The starting design was a helical minibinder of 90 residues that sat against a thioredoxin-dependent peroxiredoxin, with helix 4 making most of the contact and helices 2 and 3 supporting it. All structures and outcomes here were predicted by computation, not measured.

Target sequence: MFKINSKAPLFKLNSTDGEIYSLKDSLGKYVVLYFYPKDDTPGCTIETNDFNKLLPKFKKLNCEIFGISKDDLKSHHKFKEKFKIKFDLLSDVELNILKKYKVWAKKKFMGREFMGIVRTTFLIDPNGKIVKIWDNVKVKDHAKEVFDTLKNSIN

Starting design: NEEEEEKGLTKLEKKFVKKLRKLFKKVKKLFKKIEKLKKEKKARKIIKELKEVIKAEENLDIHDMTAVDEAMEFLKERIKEYKKVIKEIQ

On helix 4, Asp69 hydrogen-bonded to the target's Thr41 and the backbone of its Gly43 and Cys44, and formed a salt bridge with its Arg119. The binder's Phe16, Val68 and Met72 gathered around target Pro42, while binder Met65 lay against target Ile46. At another patch, the binder's Val53, Ala56, Glu70, Ala71 and Phe74 covered the target's Phe109 and Met110. From a binder loop, Asp64 paired with target Lys138.

After L50T+K84E, the first candidate showed a predicted gain in affinity over the starting design. Neither position, on helices 3 and 4 respectively, had a steady contact with the target before or after, so the effect was probably indirect. Elsewhere, binder Glu73 gained a salt bridge to target Lys38, and binder Arg78 and Glu81 engaged target Arg112, though binder Val53 eased away from target Met110. This candidate became the working design.

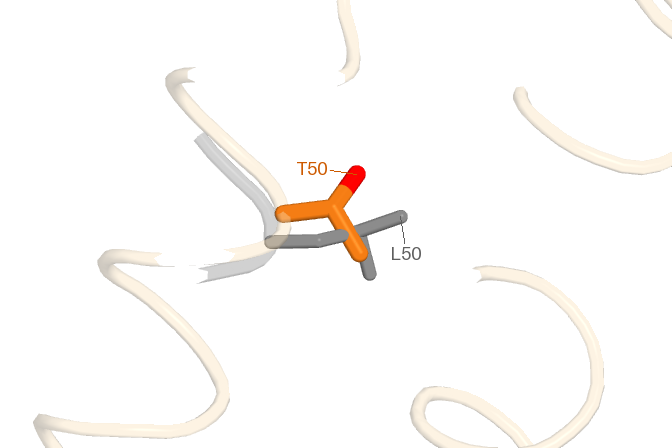
L50T, with the old side chain gray and the new one orange; target residues, blue in the close-ups, are too distant to appear here. In every panel, a dashed line is a polar contact in that particular model; the text counts only contacts that most of the models share.

For M72L, the binding outlook was likely negative. Leucine on helix 4 rested against target Pro42 just as methionine had, so the contacts did not explain the loss. Perhaps the longer, unbranched methionine fitted the proline ring more closely.

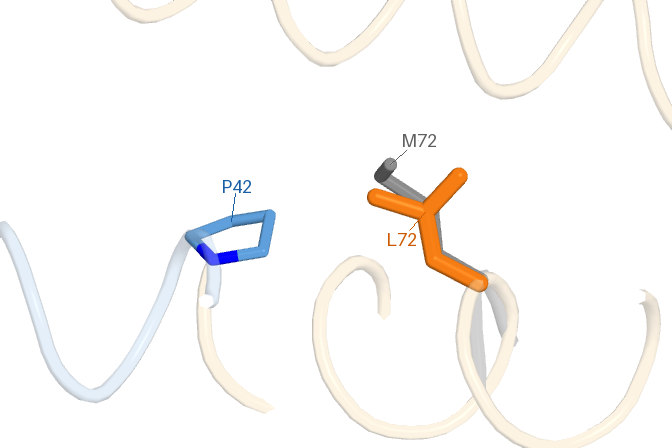
M72L beside the target's Pro42.

With V53K+D69L, the complex was predicted to form far less readily. No reliable placement of the binder emerged. Val53 had only grazed target Met110, whereas Asp69 had held a polar network that leucine cannot make. That made position 69 the likelier cause, although the changes were not separated.

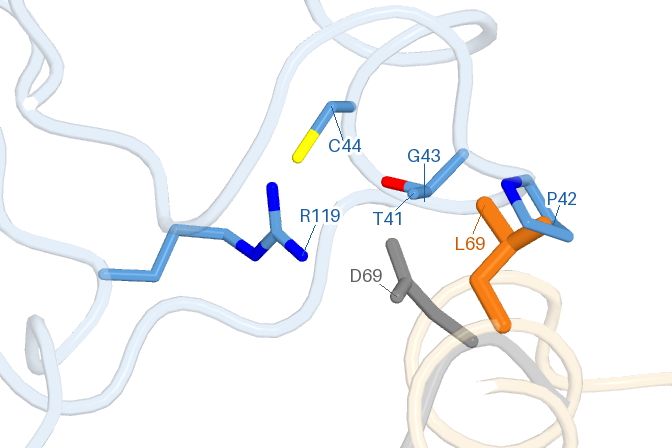
D69L laid onto the earlier design's pose, with target Thr41, Pro42, Gly43, Cys44 and Arg119.

E13R+E70D was marked as probably a much worse binder. The local contacts offered little explanation: position 13 on helix 2 still brushed target Ile46, and Asp70 kept the glutamate's contacts with target Lys107 and Phe109. Farther off, binder Glu73 lost its bridge to target Lys38, and binder Lys15 approached the like-charged target Lys82. These shifts may have outweighed contacts gained elsewhere.

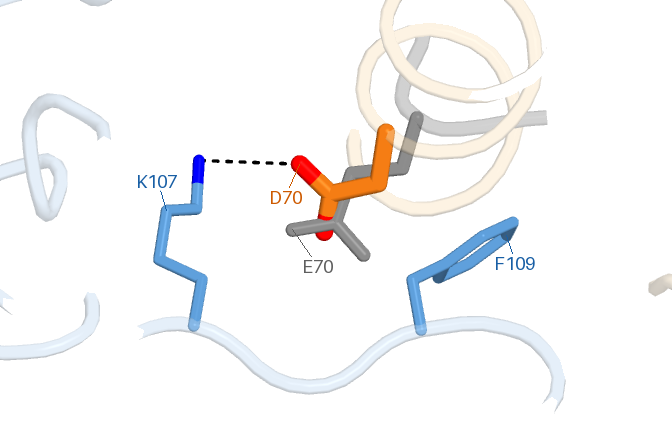
E70D with the target's Lys107 and Phe109.

After T66I, modelled affinity fell below that of the working design. Thr66 on helix 4 had hydrogen-bonded to the backbone of target Val139; isoleucine, which has no hydroxyl, leaned on target Val139 and Arg119 instead. Binder Asp69 also lost its bond to the backbone of target Cys44, suggesting that the added bulk disturbed the neighbouring network.

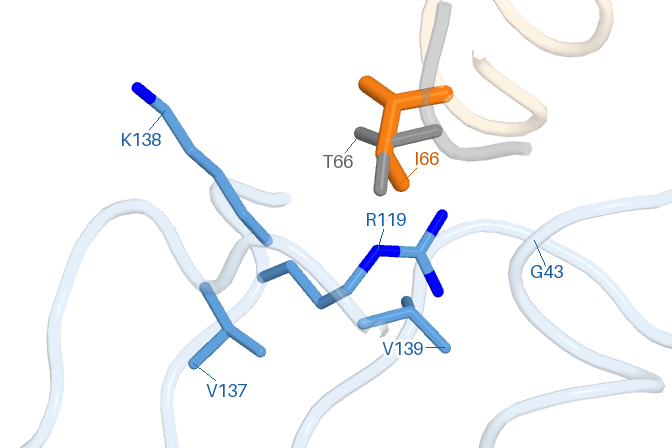
T66I among the target's Gly43, Arg119, Val137, Lys138 and Val139.

The binding forecast for D64A+V68A was strongly negative. Ala64 could not keep the loop's salt bridge to target Lys138, while Ala68 still touched target Pro42, though with a smaller side chain. Binder Glu73 also let go of target Lys38. Lost charge pairing and thinner packing could both have contributed.

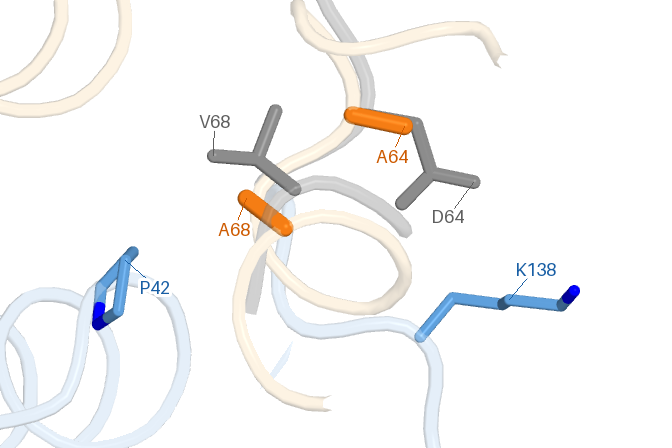
V68A and D64A with the target's Pro42 and Lys138.

Given E13R+E49W, the binder was expected to form its complex less readily. Arg13 made fuller contact with target Ile46, but on helix 3, Trp49 merely lay against target Arg112, where glutamate had formed a salt bridge. Binder Asp69 stopped packing against target Thr41, and binder Glu73 lost target Lys38. The new packing apparently did not repay these losses.

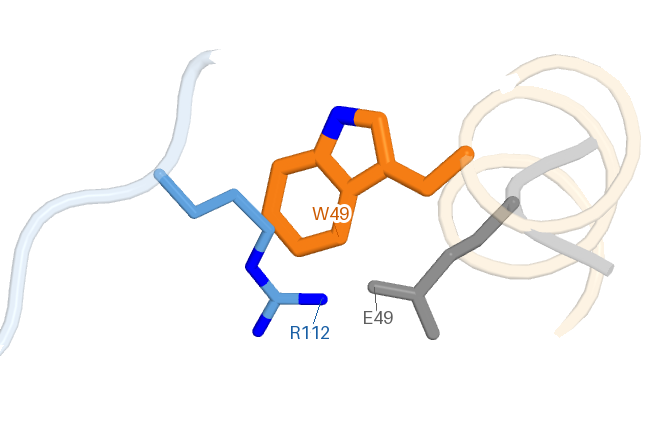
E49W next to the target's Arg112.

D64E+D69L was judged a probable weaker binder, and it adopted a different pose. Leu69 left the aspartate's polar site for the target's Phe109 and Phe114, and the acid at position 64 switched from target Lys138 to target Lys38. Leucine suits aromatic neighbours, but plausible new contacts need not make up for an abandoned network.

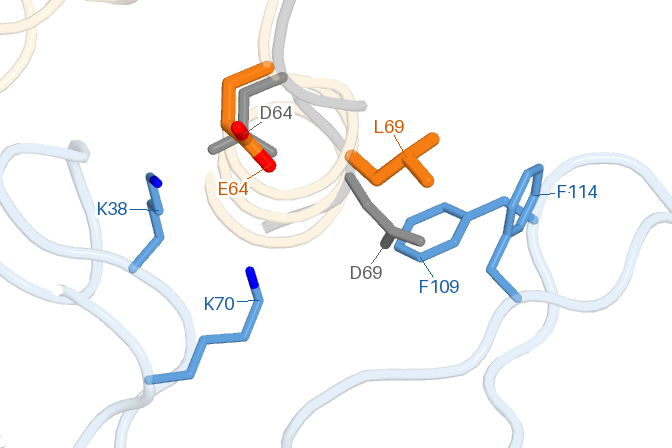
D69L and D64E, with the old binder laid onto the new pose, near target Lys38, Lys70, Phe109 and Phe114.

After E13M+E81W, the binder showed a computed loss in affinity. Met13 skimmed target Ile46 much as glutamate had. On helix 4, Trp81 found no lasting partner in place of the salt bridge to target Arg112, and binder Arg78 stopped packing there too. The acid may have helped those arginines tolerate each other.

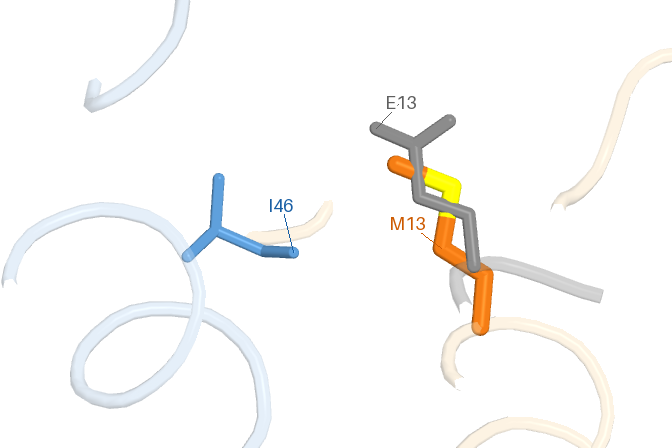
E13M near the target's Ile46.

For V68M+D69P, the predicted effect on binding was sharply negative, and the binder could not be placed with confidence. Val68 had sat against target Pro42, beside the Asp69 network. Proline removes the carboxylate and tends to disrupt a helix, either of which could explain the result; methionine's share remained unknown.

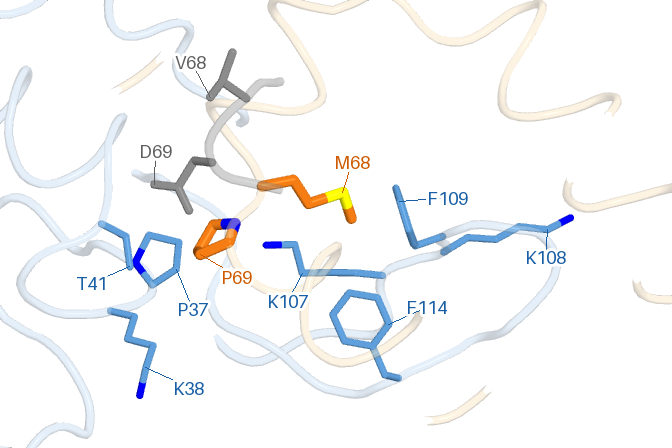
D69P and V68M, with target residues including Lys38, Thr41, Phe109 and Phe114.

With D69L+F74I, the modelled complex formed much less readily. There was no trustworthy pose from which to read new contacts. The candidate had given up both the acid facing target Arg119 and the ring lying against target Phe109, Met110 and Arg112, so it probably weakened both patches at once.

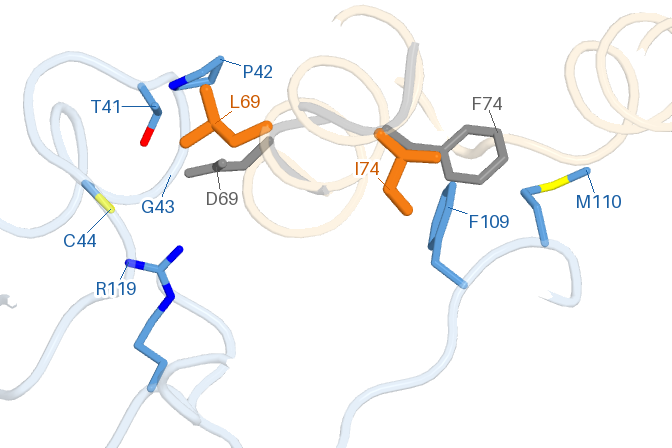
D69L and F74I laid onto the earlier design's pose, with target Thr41 to Cys44, Phe109, Met110 and Arg119.

E70V+R78K was assessed as probably a poorer binder. Val70 traded the glutamate's contacts with target Lys107 and Phe109 for target Phe114, and Lys78 did not keep the arginine's contact with target Arg112. Other contacts appeared, but binder Phe74 left target Met110, and binder Glu73 and Glu81 lost their earlier salt bridges. The cost seemed to be spread along helix 4.

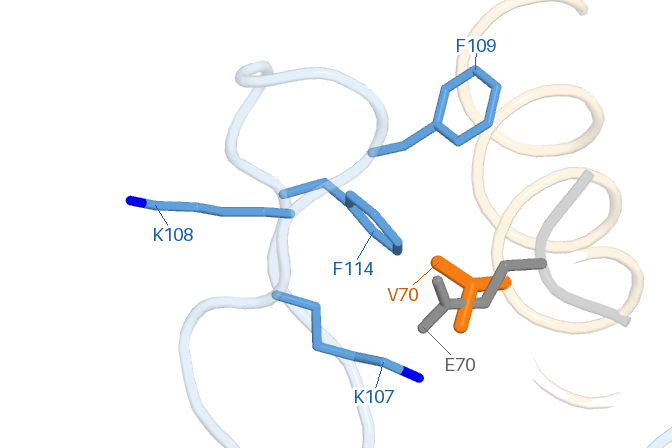
E70V with the target's Lys107, Lys108, Phe109 and Phe114.

After V53I+L60I, predicted affinity rose above that of the working design. On helix 3, Ile53 settled against target Met110, which valine had scarcely reached, while loop position 60 had no steady target contact in either form. An extra carbon against a hydrophobic side chain was a plausible explanation, though it was not tested alone. Both changes were carried forward.

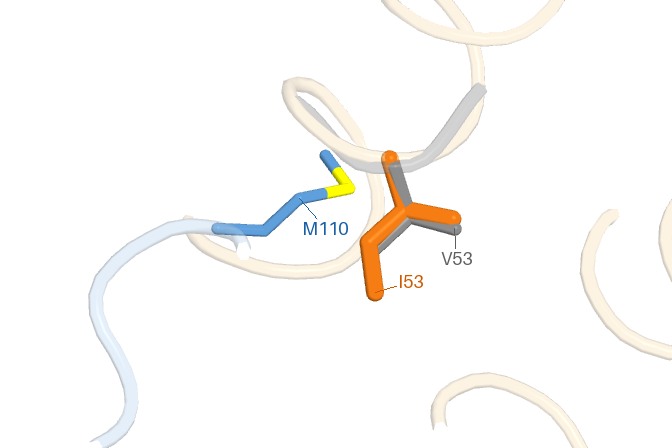
V53I beside the target's Met110.

The binding outlook for E49D+E73F was likely unfavorable. Asp49 preserved the salt bridge to target Arg112, but Phe73 on helix 4 exchanged the bridge to target Lys38 for contact with target Phe114. This suggested that the charge pair was worth more than the aromatic contact, although shortening residue 49 might also have mattered.

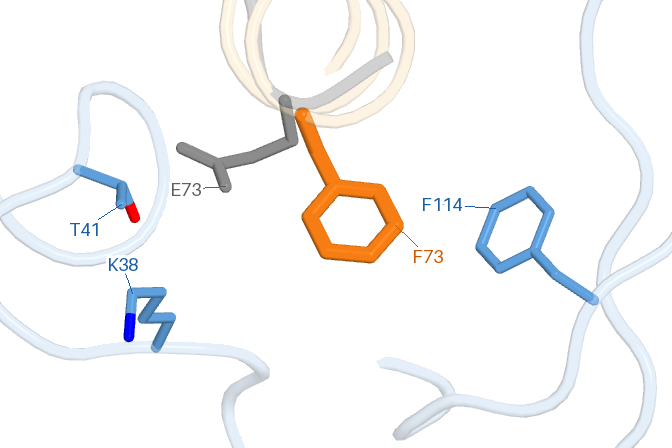
E73F with the target's Lys38, Thr41 and Phe114.

With T66L+R78F, the complex was expected to assemble far less readily. Leu66 still touched target Lys138 but lacked threonine's bond to the backbone of target Val139. Phe78 stayed against target Arg112 without the charge repulsion. However, as binder Glu73 and Phe74 picked up target Phe114, binder Asp69 lost target Thr41 and Glu73 lost target Lys38. As with T66I, a larger residue 66 may have unsettled the polar network.

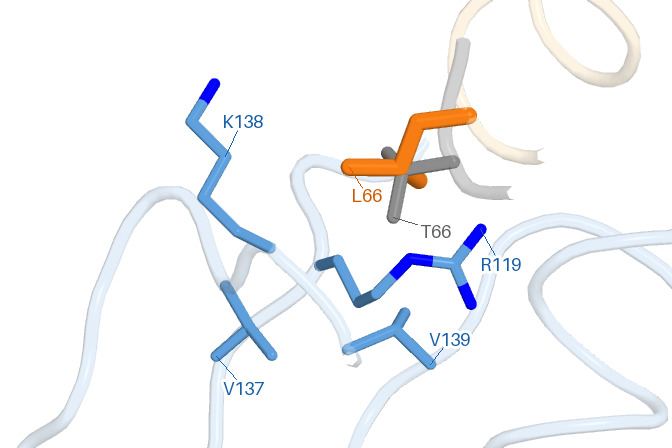
T66L among the target's Arg119, Val137, Lys138 and Val139.

D69E was marked as probably a better binder. Glutamate kept the hydrogen bonds to target Thr41 and the backbone of target Gly43 and Cys44, along with the bridge to target Arg119. It no longer packed against Gly43, and binder Thr66 lost its bond to target Val139. No new contact explained the gain, but the longer side chain may have placed its carboxylate more comfortably. The change joined the working design.

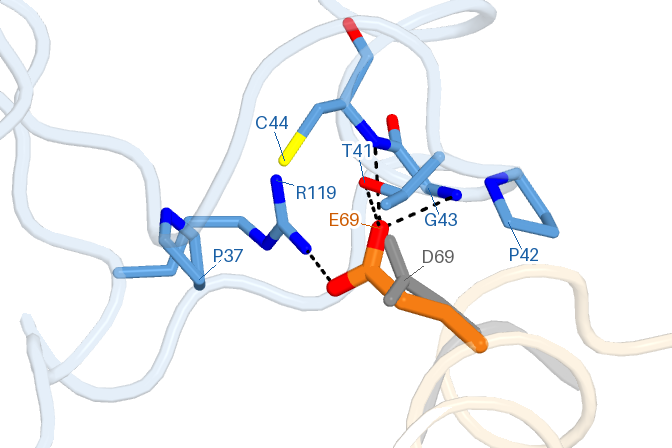
D69E with the target's Pro37, Thr41 to Cys44, and Arg119.

After M65L+R78Y, the binder showed a large loss in predicted affinity, and its position on the target became uncertain. Met65 on helix 4 had lain against target Pro42 and Ile46, its backbone bonded to that of target Gly43, while Arg78 had rested on target Arg112. Branched leucine or bulky tyrosine might have fitted poorly, but the two could not be told apart.

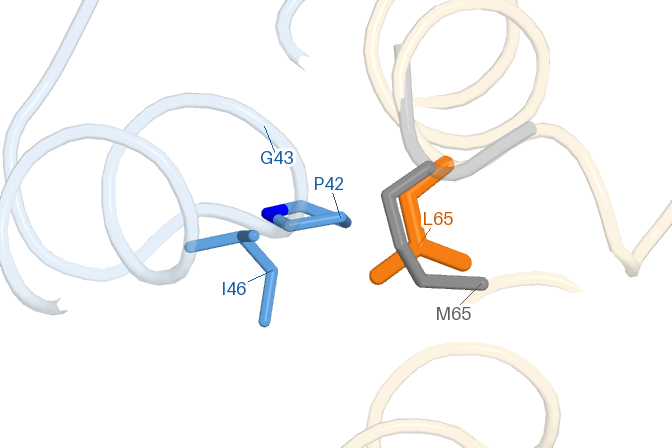
M65L with the target's Pro42, Gly43 and Ile46.

For F74W, the binding outlook was likely neutral. Tryptophan retained the contacts with target Phe109, Met110 and Arg112 and added a hydrogen bond to the backbone of Phe109. The patch seemed to accept either ring, with no evident reward for the extra bond, and the working design kept Phe74.

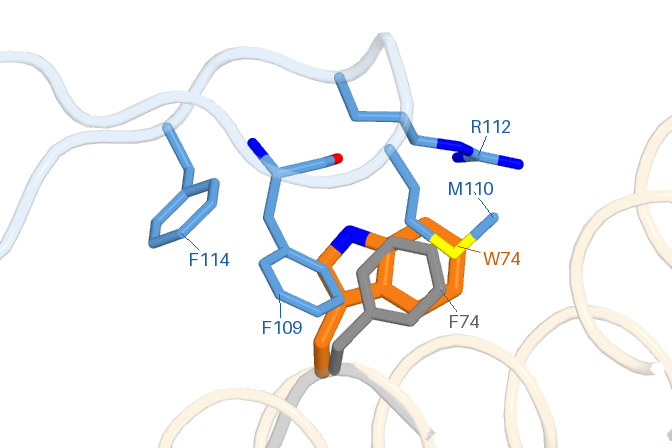
F74W with the target's Phe109, Met110, Arg112 and Phe114.

The best design overall carried L50T+V53I+L60I+D69E+K84E. It was predicted to bind far better than the starting design, with a confidently modelled interface.

Final design: NEEEEEKGLTKLEKKFVKKLRKLFKKVKKLFKKIEKLKKEKKARKIIKETKEIIKAEENIDIHDMTAVEEAMEFLKERIKEYKEVIKEIQ

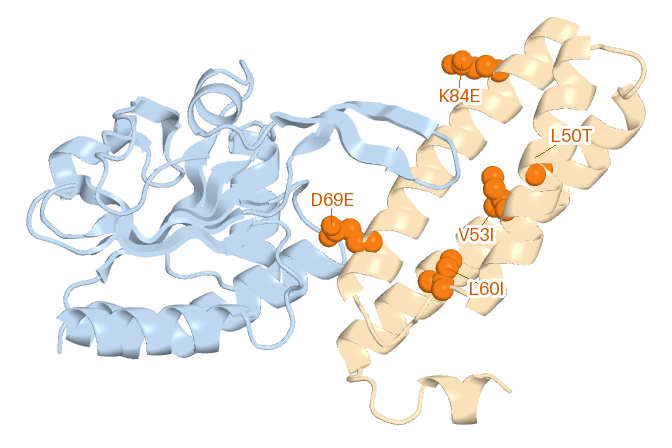
The whole final complex, with the target pale blue, the binder pale orange and the side chains that differ from the start as orange spheres.

Above all, the predictions favored an acid at binder position 69, glutamate over aspartate, facing the target's Thr41, Gly43, Cys44 and Arg119. Backbone amides at the start of a helix, with an arginine nearby, make a natural home for a carboxylate. Every candidate with leucine or proline there fared worse, though each carried another change.

Around that site, the favored design placed hydrophobic Phe16, Met65, Val68 and Met72 against target Pro42, with methionine preferred to leucine at 72. Threonine at binder position 66 did better than larger hydrophobic residues, although its hydrogen bond appeared dispensable. At the target's Phe109 and Met110, the predictions favored an aromatic binder residue 74, either phenylalanine or tryptophan, supported by Ala56 and by Ile53, which arrived together with Ile60.

At the rim, they favored binder acids opposite target bases: Asp64 with Lys138, Glu73 with Lys38, and Glu49 and Glu81 with Arg112. The evidence there came from paired changes, but it consistently argued against trading those salt bridges for hydrophobic side chains. It also argued for caution in replacing binder Glu70, or even binder Arg78, despite the like charge it faced.